# Mutating an antibody Fv against an Actinomycetota DNA-binding protein

The target is a DNA-binding protein from an Actinomycetota bacterium.

Target sequence: MRRRGTEVADTRPALLCGGEPVAIAEVLPRRRVVVLGQVTHMRARPTDGIPSLAVTISDGTGAVTAVWTGRRAIGGITLGRRLAVEGVGRLVGDRLEFTNPSYELQP

Starting Fv, numbered sequentially along each chain: VH: EVQLVESGGGLVQPGGSLRLSCAASGFSINSFAIHWVRQAPGKGLEWVAYITGFIGYTSYADSVKGRFTISADTSKNTAYLQMNSLRAEDTAVYYCARTGLEPDDGRLLYFEYWGQGTLVTVSS VL: DIQMTQSPSSLSASVGDRVTITCRASQSINNFLAWYQQKPGKAPKLLIYSASTLASGVPSRFSGSRSGTDFTLTISSLQPEDFATYYCQQYISSPPFTFGQGTKVEIK

Predicted structure:
Amino acid sequence: MRRRGTEVADTRPALLCGGEPVAIAEVLPRRRVVVLGQVTHMRARPTDGIPSLAVTISDGTGAVTAVWTGRRAIGGITLGRRLAVEGVGRLVGDRLEFTNPSYELQP
Amino acid sequence: EVQLVESGGGLVQPGGSLRLSCAASGFSINSFAIHWVRQAPGKGLEWVAYITGFIGYTSYADSVKGRFTISADTSKNTAYLQMNSLRAEDTAVYYCARTGLEPDDGRLLYFEYWGQGTLVTVSS
Amino acid sequence: DIQMTQSPSSLSASVGDRVTITCRASQSINNFLAWYQQKPGKAPKLLIYSASTLASGVPSRFSGSRSGTDFTLTISSLQPEDFATYYCQQYISSPPFTFGQGTKVEIK
Repeated sequence: MRRRGTEVADTRPALLCGGEPVAIAEVLPRRRVVVLGQVTHMRARPTDGIPSLAVTISDGTGAVTAVWTGRRAIGGITLGRRLAVEGVGRLVGDRLEFTNPSYELQP
Repeated sequence: EVQLVESGGGLVQPGGSLRLSCAASGFSINSFAIHWVRQAPGKGLEWVAYITGFIGYTSYADSVKGRFTISADTSKNTAYLQMNSLRAEDTAVYYCARTGLEPDDGRLLYFEYWGQGTLVTVSS
Repeated sequence: DIQMTQSPSSLSASVGDRVTITCRASQSINNFLAWYQQKPGKAPKLLIYSASTLASGVPSRFSGSRSGTDFTLTISSLQPEDFATYYCQQYISSPPFTFGQGTKVEIK
């Protein structure tokens, strides 16, 4: 688990790795970005293999999915939570997905 | 029932200013982007700007950047478009619009809800 | 910016005709395309999103399809209330959210 994902919480978004959050509508695939939104869906997937947690966040301009492998849950990530994620997104069908991104819980 | 009601349009001289309002009901503007889309007489649709109430992101079309400012008052559930340094080419019907939100929709950028529009005329 | 080229710019048709309107994107937009109908003095009305999904309350005579970067709106049997201007809009990327220039459907 990345240390920065749990250590920064204030009323203004903290910059993950020095980047400013970008509206989900403005995210381009294959670019490292920070997005900030509210958790709208969560799904833990039991599989024959390694479990994963898929978390959807929305900022009102769009929605993205963050997927963490090797976990069914991450402390503090719950429905309705403000969450910042940092990573490189890929377009999977009509969704932008981040695999194992850095994250920060927001108040 | 989702509704958007624009107001504040009118006649203004070039170089003048005008503030449009978009009063929302049936949803919280804190959860959705509010967009402004304009249509010059006899012309097509042109996206102008958006604001999100949740985070306060804003974005502007190049044609209005530096002259228009979008804002929101979440306590009044209302978005505003401050238009400064108006030009003749800003003459249009101005619509506010909201995107649809589907649980599995990865992009929320088509406009499902529209207001009735408010006319801005910039003329000497 | 992604350019949306809509054709034709206008057409004349009779009630009962099959009408086809085309929109071409300057680059891939996947299925992120919407169609709108607009009548004089009224706001646009969403007809189709995701290239082919009908919005709520839209009659089944409307349909949308995609072939690569070419998108088609079809009205299978034109009705009197369908005389309007139609716009496509791409929504794969953020601003500017580009619209086609419109297609006016007029009664013959």

All structures and binding outcomes here are computed predictions, not measurements.

## Round 1: heavy p.Thr99Asn, p.Asp104Ser, p.Gly106Arg

In CDR-H3, Thr99 grazes target Gly60, Asp104 grazes target Arg95, and Gly106 hydrogen-bonds backbone to backbone with target Ala63. The combination likely favors complex formation and becomes the running best.

The binder repositions. Heavy Asn99 bonds to the target Gly60 backbone, replacing a bond from heavy Ala33, while heavy Ser104 makes no lasting contact. Heavy Arg106 keeps the Ala63 bond, lies against target Leu91, Arg95 and Leu96, and bonds to the target Asp94 backbone. Its long side chain plausibly helps, though no mutation is tested alone.

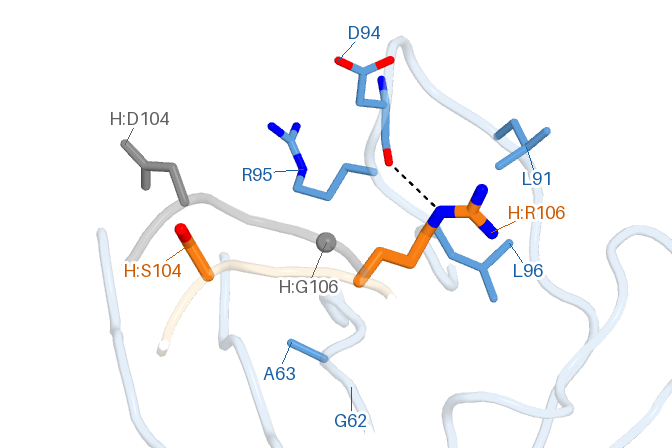
Heavy p.Gly106Arg and p.Asp104Ser near target Ala63, Leu91 and Arg95, with old side chains gray, new ones orange and target residues blue. Dashes in these pictures mark polar contacts in a single prediction; the discussion ignores those that don't recur across predictions.

## Round 2: heavy p.Phe54Tyr, p.Ile55Leu

In CDR-H2, Phe54 covers target Leu36, Gly37, Gln38, Asp59 and Arg82, while Ile55 meets target Pro21 and Leu36. This variant's predicted binding is weaker than that of the running best.

No reliable pose emerges, so contacts cannot show whether the added hydroxyl or the altered branching matters.

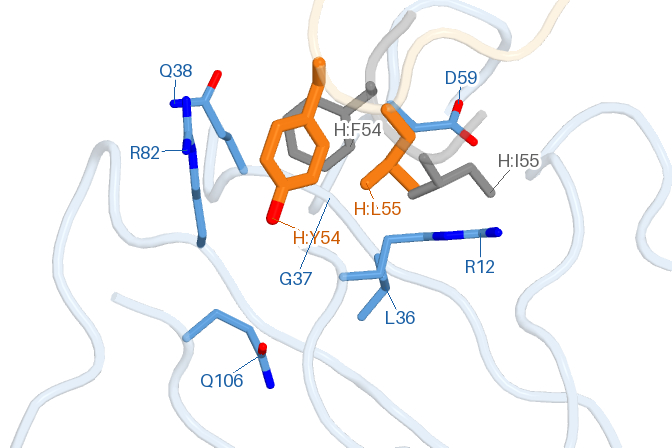
Heavy p.Phe54Tyr and p.Ile55Leu near target Leu36, Gly37 and Arg82.

## Round 3: heavy p.Phe54His, p.Asp105Glu, p.Arg106Gly

Phe54 covers the target's Leu36–Gln38 strand, Asp105 and Arg106 bond to the target Ala63 backbone, and Arg106 also reaches target Leu91. Probably, these mutations leave the binder holding the target about as tightly. They are set aside.

In a shifted pose, heavy His54 retains only target Gly37 and Asp59. Heavy Glu105 takes over contact with target Leu91 and the Asp94 backbone, perhaps compensating for the lost arginine despite approaching Asp94's like charge.

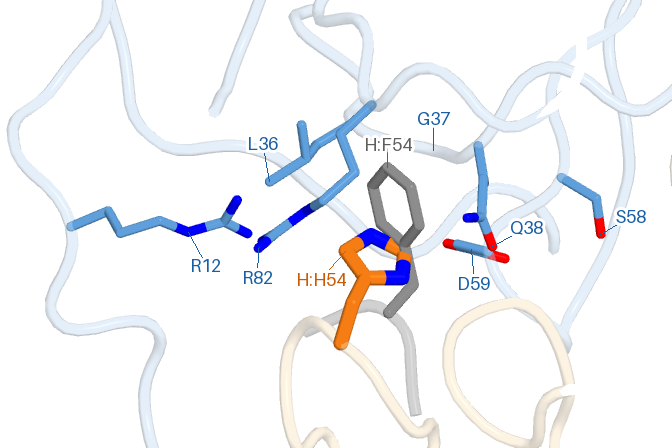
Heavy p.Phe54His near target Gly37 and Asp59, with the old binder overlaid on the new pose.

## Round 4: heavy p.Phe54Tyr, light p.Pro95Gly

Heavy Phe54 rests on the same strand, and light Pro95, in CDR-L3, brushes target Glu26. The pair is evaluated for binding, and the computed call is neutral, so the running best stands.

Heavy Tyr54 contacts target Gly37 and Arg82, and light Gly95 still brushes Glu26. The pose moves, and heavy Tyr50 and Tyr57 lose their Glu26 hydrogen bonds while gaining packing elsewhere. Tyrosine can evidently be accommodated at heavy 54, casting some suspicion on p.Ile55Leu in round 2.

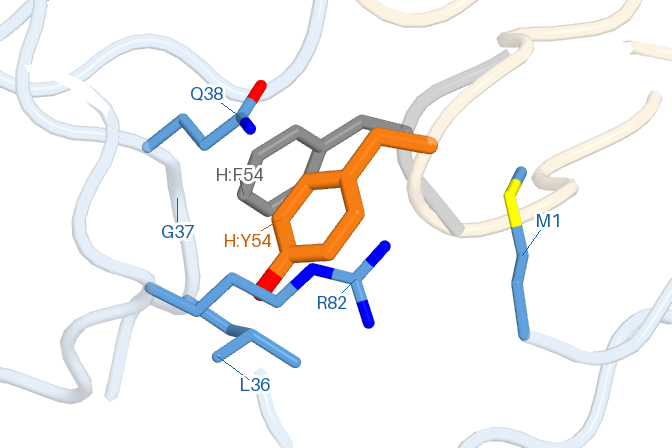
Heavy p.Phe54Tyr near target Gly37 and Arg82, with the old binder overlaid on the new pose.

## Round 5: heavy p.Ser31Lys, p.Ser59Pro, light p.Ile92Arg

Heavy Ser31 skims target Gly60, heavy Ser59 skims target Glu26, and light Ile92 has no stable contact. Grafting these mutations onto the running best leaves its predicted grip about unchanged, and none is kept.

Heavy Lys31 only grazes target Gln38 and Gly60, light Arg92 grazes target Ala25, and heavy Pro59 disengages. Neither new charge finds an acidic partner, which may explain the indifference.

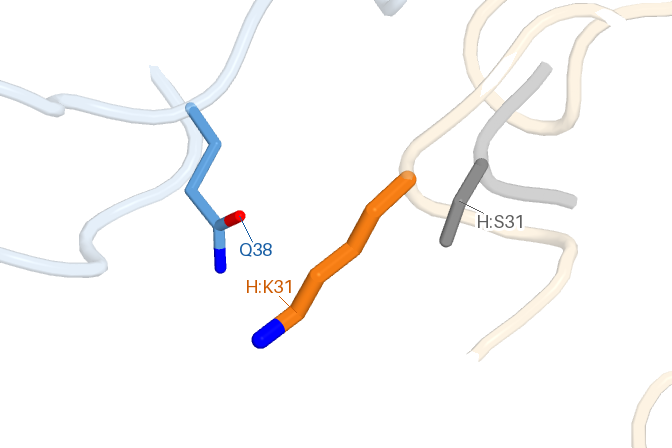
Heavy p.Ser31Lys beside target Gln38.

## Round 6: heavy p.Ile55Tyr, p.Pro103Tyr, light p.Ser94Asn

Heavy Ile55 meets target Pro21 and Leu36, heavy Pro103 brushes target Thr40 and Ala63, and light Ser94 rests against target Glu26. The set likely leaves complex formation unaffected and is not retained.

Heavy Tyr55 spreads across target Arg12, Leu36, Gly37 and Asp59, bonding to Gly37's backbone. Heavy Tyr103 meets target Thr40, and light Asn94 stays on Glu26. Heavy Phe54 loses target Gln38 and Asp59, so the neighboring rings may simply trade contacts.

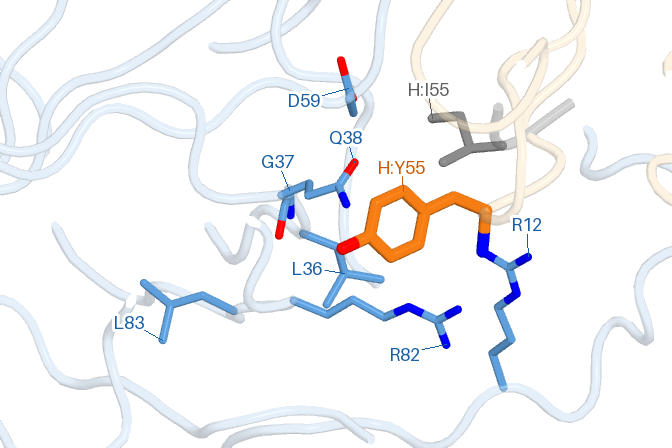
Heavy p.Ile55Tyr near target Arg12, Leu36, Gly37 and Asp59.

## Round 7: heavy p.Phe32Asn, light p.Ser94Ala

Heavy Phe32, in CDR-H1, has no lasting target contact, and light Ser94 leans on target Glu26. This variant's modelled binding is stronger than that of the running best, which it replaces.

Heavy Asn32 just reaches target Gly60, and light Ala94 still leans on Glu26. These small differences do not explain the gain.

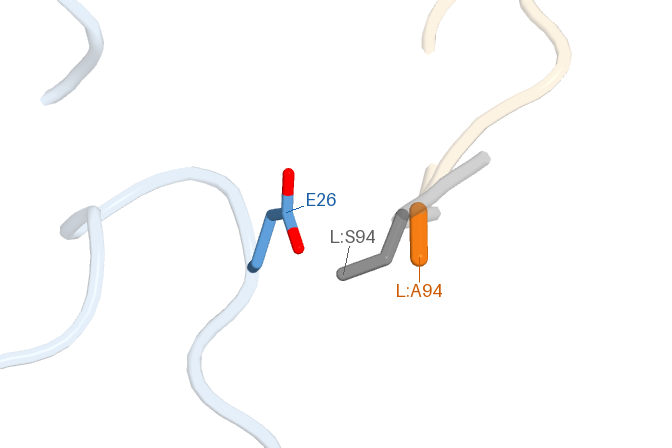
Light p.Ser94Ala beside target Glu26.

## Round 8: heavy p.Ser28Thr, p.Asn32Arg, p.Ile55Pro

Ser28 makes no stable contact, Asn32 skims target Gly60, and Ile55 touches target Pro21 and Leu36. Probably, the mutations leave the binder attached just about as tightly, and the running best stays.

Heavy Thr28 and Arg32 add no contacts, while heavy Pro55 meets target Leu36 and Asp59. As the pose shifts, heavy Tyr50 and Tyr57 exchange their target Glu26 bonds for packing on target Thr61 and Asp59, apparently an even trade.

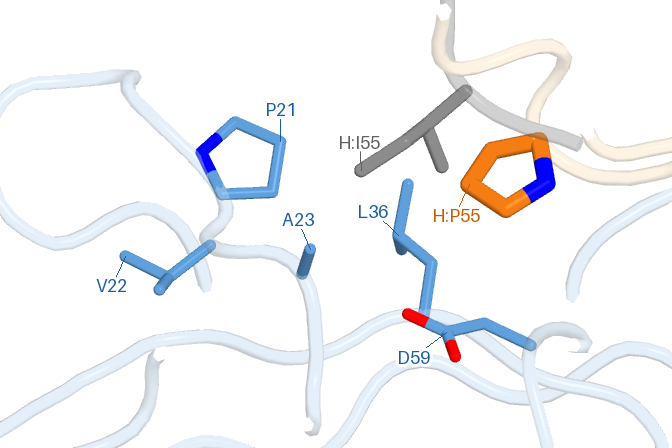
Heavy p.Ile55Pro near target Pro21, Leu36 and Asp59.

## Round 9: heavy p.Asn32Arg, light p.Pro95Arg

Heavy Asn32 skims target Gly60, and light Pro95 now sits against target Glu26. The pair is assessed for binding, and the predicted call is unfavorable, so it is dropped.

Heavy Arg32 remains marginal, while light Arg95 forms a salt bridge with Glu26. Since Arg32 was tolerated in round 8, Arg95 is the likelier liability. The contacts do not explain why, though a salt bridge need not repay the cost of desolvating its charges.

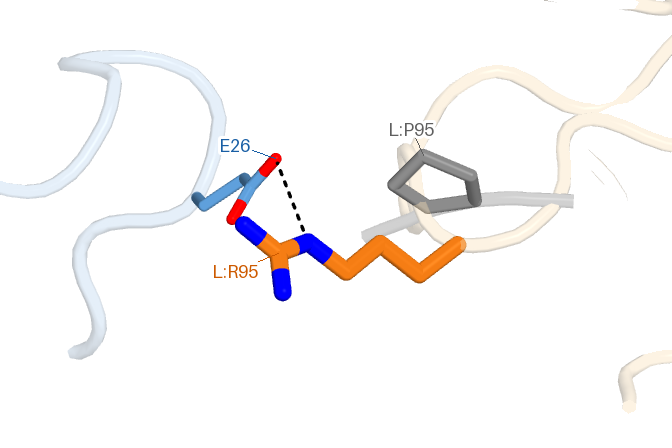
Light p.Pro95Arg beside target Glu26, with the old binder overlaid on the new pose.

## Round 10: heavy p.Phe54Ser, p.Arg107Ile

Phe54 covers target Leu36, Gly37, Gln38 and Arg82, while Arg107 lies against target Ala25 and bonds to its backbone. Grafting the pair onto the running best loosens its predicted grip, and neither is kept.

In the shifted pose, heavy Ser54 only brushes target Arg4, Asp59 and Arg82. Heavy Ile107 still touches Ala25, but its side chain cannot hydrogen-bond. Losing either the ring or that bond could be responsible.

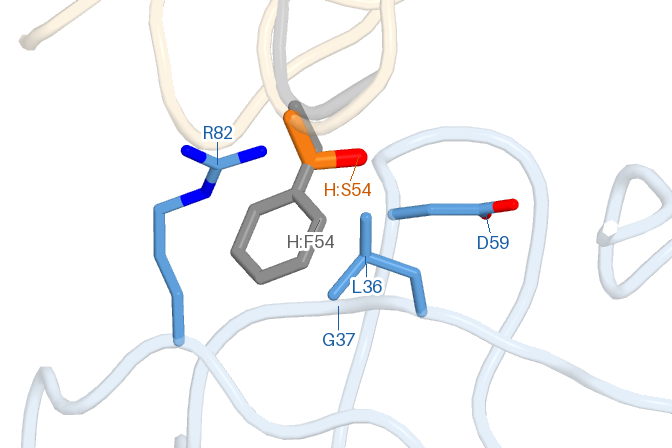
Heavy p.Phe54Ser near target Leu36, Gly37 and Arg82, with the old binder overlaid on the new pose.

## Round 11: heavy p.Thr52Ser, p.Ser59Asn, light p.Ala94Asn

Heavy Thr52 grazes target Thr61, heavy Ser59 grazes target Glu26, and light Ala94 rests on Glu26. The combination likely disfavors complex formation and is discarded.

Heavy Ser52 bonds to the target Asp59 backbone, heavy Asn59 bonds to Glu26, and light Asn94 moves to target Leu28. The rearrangement separates heavy Ile55 from target Pro21 and heavy Tyr57 from Glu26, but adds other contacts, leaving the cause unclear.

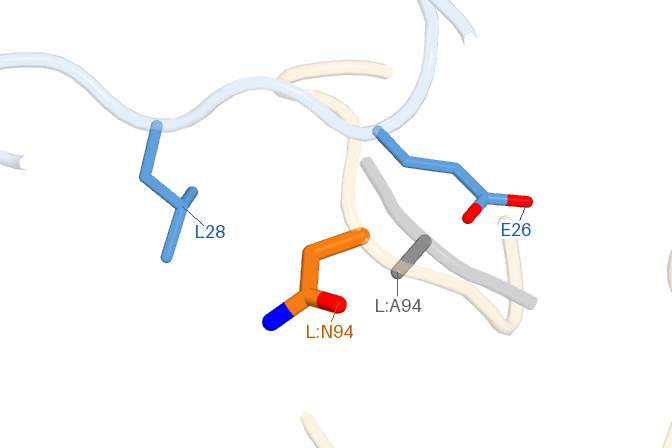
Light p.Ala94Asn near target Glu26 and Leu28.

## Round 12: heavy p.Tyr50His, p.Tyr57Gly, p.Pro103Asn

Both tyrosines lie against target Ala23 and hydrogen-bond to target Glu26, while Pro103 brushes target Thr40, Thr56 and Ala63. This variant's predicted binding is far weaker than that of the running best, which stays.

The complex has no trustworthy pose. Shrinking one tyrosine and removing the other's side chain plausibly strips away important packing.

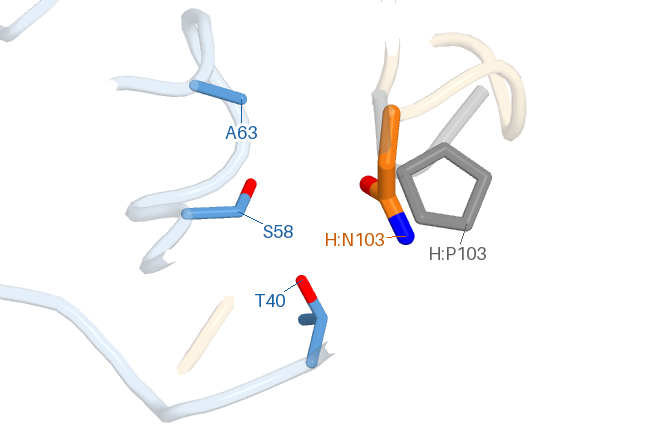
Heavy p.Pro103Asn near target Thr40, Ser58 and Ala63.

## Round 13: heavy p.Asn32Tyr, p.Tyr50His, p.Arg107Phe

Asn32 skims target Gly60, Tyr50 engages target Ala23 and Glu26, and Arg107 holds target Ala25. Probably, these mutations leave the binder holding the target far less tightly. They are rejected.

Again no dependable pose appears. Heavy p.Tyr50His is shared with round 12, and heavy Arg107 was also replaced in round 10, making both suspects without isolating either.

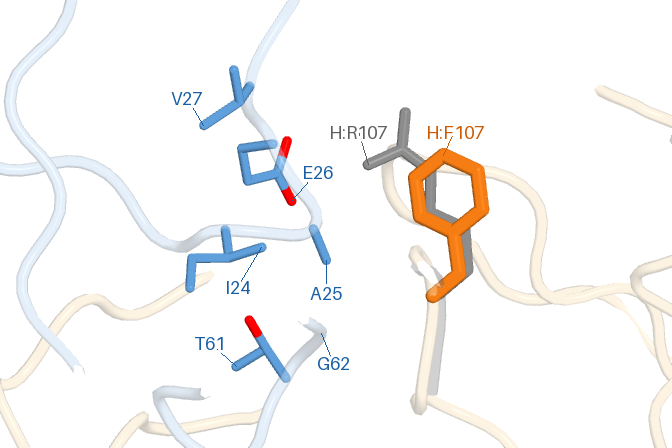
Heavy p.Arg107Phe near target Ala25, Glu26 and Thr61.

## Round 14: heavy p.Ile55Pro, p.Pro103Met, p.Asp105Ser

Ile55 touches target Pro21 and Leu36, Pro103 skims target Thr40, Thr56 and Ala63, and Asp105 bonds to the target Ala63 backbone. The set is evaluated for binding, and the computed call is favorable, making it the running best.

Heavy Pro55 keeps Leu36, heavy Ser105 keeps the backbone bond, and heavy Met103 settles against target Ser58 and Ala63. Heavy Ala33, Tyr50 and Asn99 gain packing on target Gly60 and Thr61, while heavy Tyr50 and Tyr57 release target Glu26. With Pro55 part of a neutral set in round 8, methionine's flexible reach or the removal of aspartate's charge seems the likelier benefit.

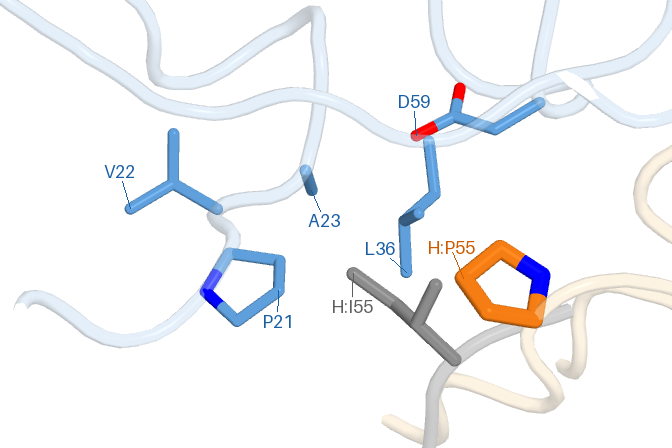
Heavy p.Ile55Pro near target Pro21 and Leu36.

## Round 15: heavy p.Ile29Phe, p.Leu101Ser, light p.Pro96Ser

None of the original residues, in CDR-H1, CDR-H3 and CDR-L3 respectively, contacts the target consistently. Grafting the mutations onto the running best improves its predicted grip, and they are carried forward.

Their replacements make no lasting contact either, but heavy Ser28 and Ser31 now hydrogen-bond to target Gln38, and heavy Asn30 rests against it. Heavy Phe29 may reshape CDR-H1 from within, although its contribution is not isolated.

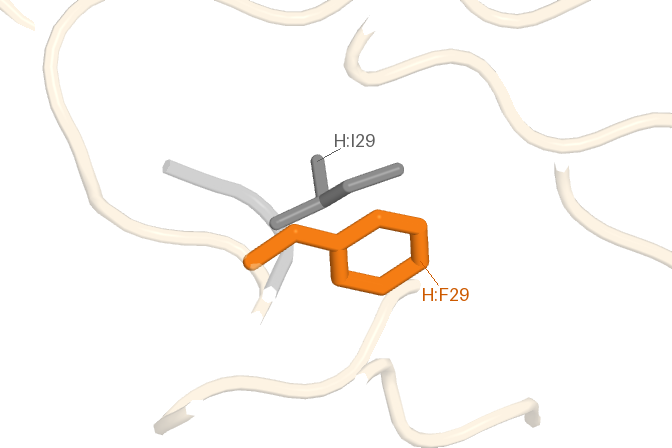
Heavy p.Ile29Phe, with no target residue close enough to draw.

## The resulting design

The round 15 design is the overall best, combining rounds 1, 7, 14 and 15. Its predicted binding is far better than the start's, and its interface is modelled with confidence.

Final Fv: VH: EVQLVESGGGLVQPGGSLRLSCAASGFSFNSNAIHWVRQAPGKGLEWVAYITGFPGYTSYADSVKGRFTISADTSKNTAYLQMNSLRAEDTAVYYCARNGSEMSSRRLLYFEYWGQGTLVTVSS VL: DIQMTQSPSSLSASVGDRVTITCRASQSINNFLAWYQQKPGKAPKLLIYSASTLASGVPSRFSGSRSGTDFTLTISSLQPEDFATYYCQQYISAPSFTFGQGTKVEIK

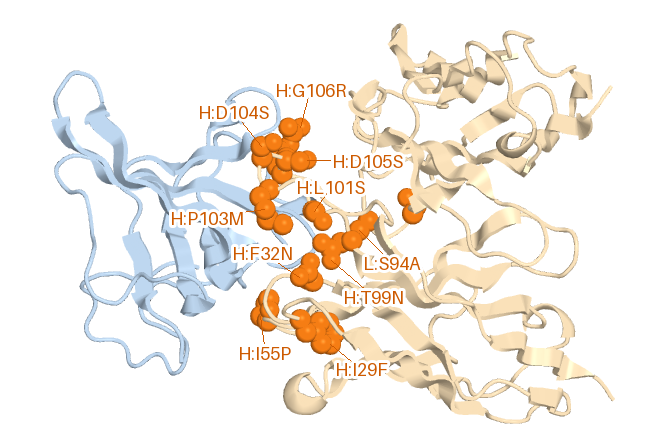
The final complex, with the target pale blue, the binder pale orange and side chains differing from the start as orange spheres.

## What this target wants

The predictions favor an interface carried mainly by the heavy chain around the target's Ser58–Ala63 segment. Heavy Ala33, Asn99, Tyr50, Leu108 and Leu109 enclose target Gly60 to Gly62. Flexible, nonpolar heavy Met103 lies on target Thr40, Ser58 and Ala63, and heavy Ser105 pairs with Ala63 through its backbone.

Around this center, they favor small polar residues at heavy 28, 30 and 31 for target Gln38, a ring at heavy 54 over target Gly37 and Arg82, and tyrosine at heavy 57 against target Val22 and Ala23. Long arginines suit heavy 106, beside target Leu91 and Leu96, and heavy 107, at the target Ala25 backbone, although 106 appears replaceable. Residues outside the interface also seem to matter.

The predictions disfavor combinations that shrink heavy Tyr50, remove the ring at heavy 54 or put a hydrophobic residue at heavy 107. They give little reason to pursue target Glu26: a salt bridge to it accompanies weaker predicted binding, and the final design does without its hydrogen bonds.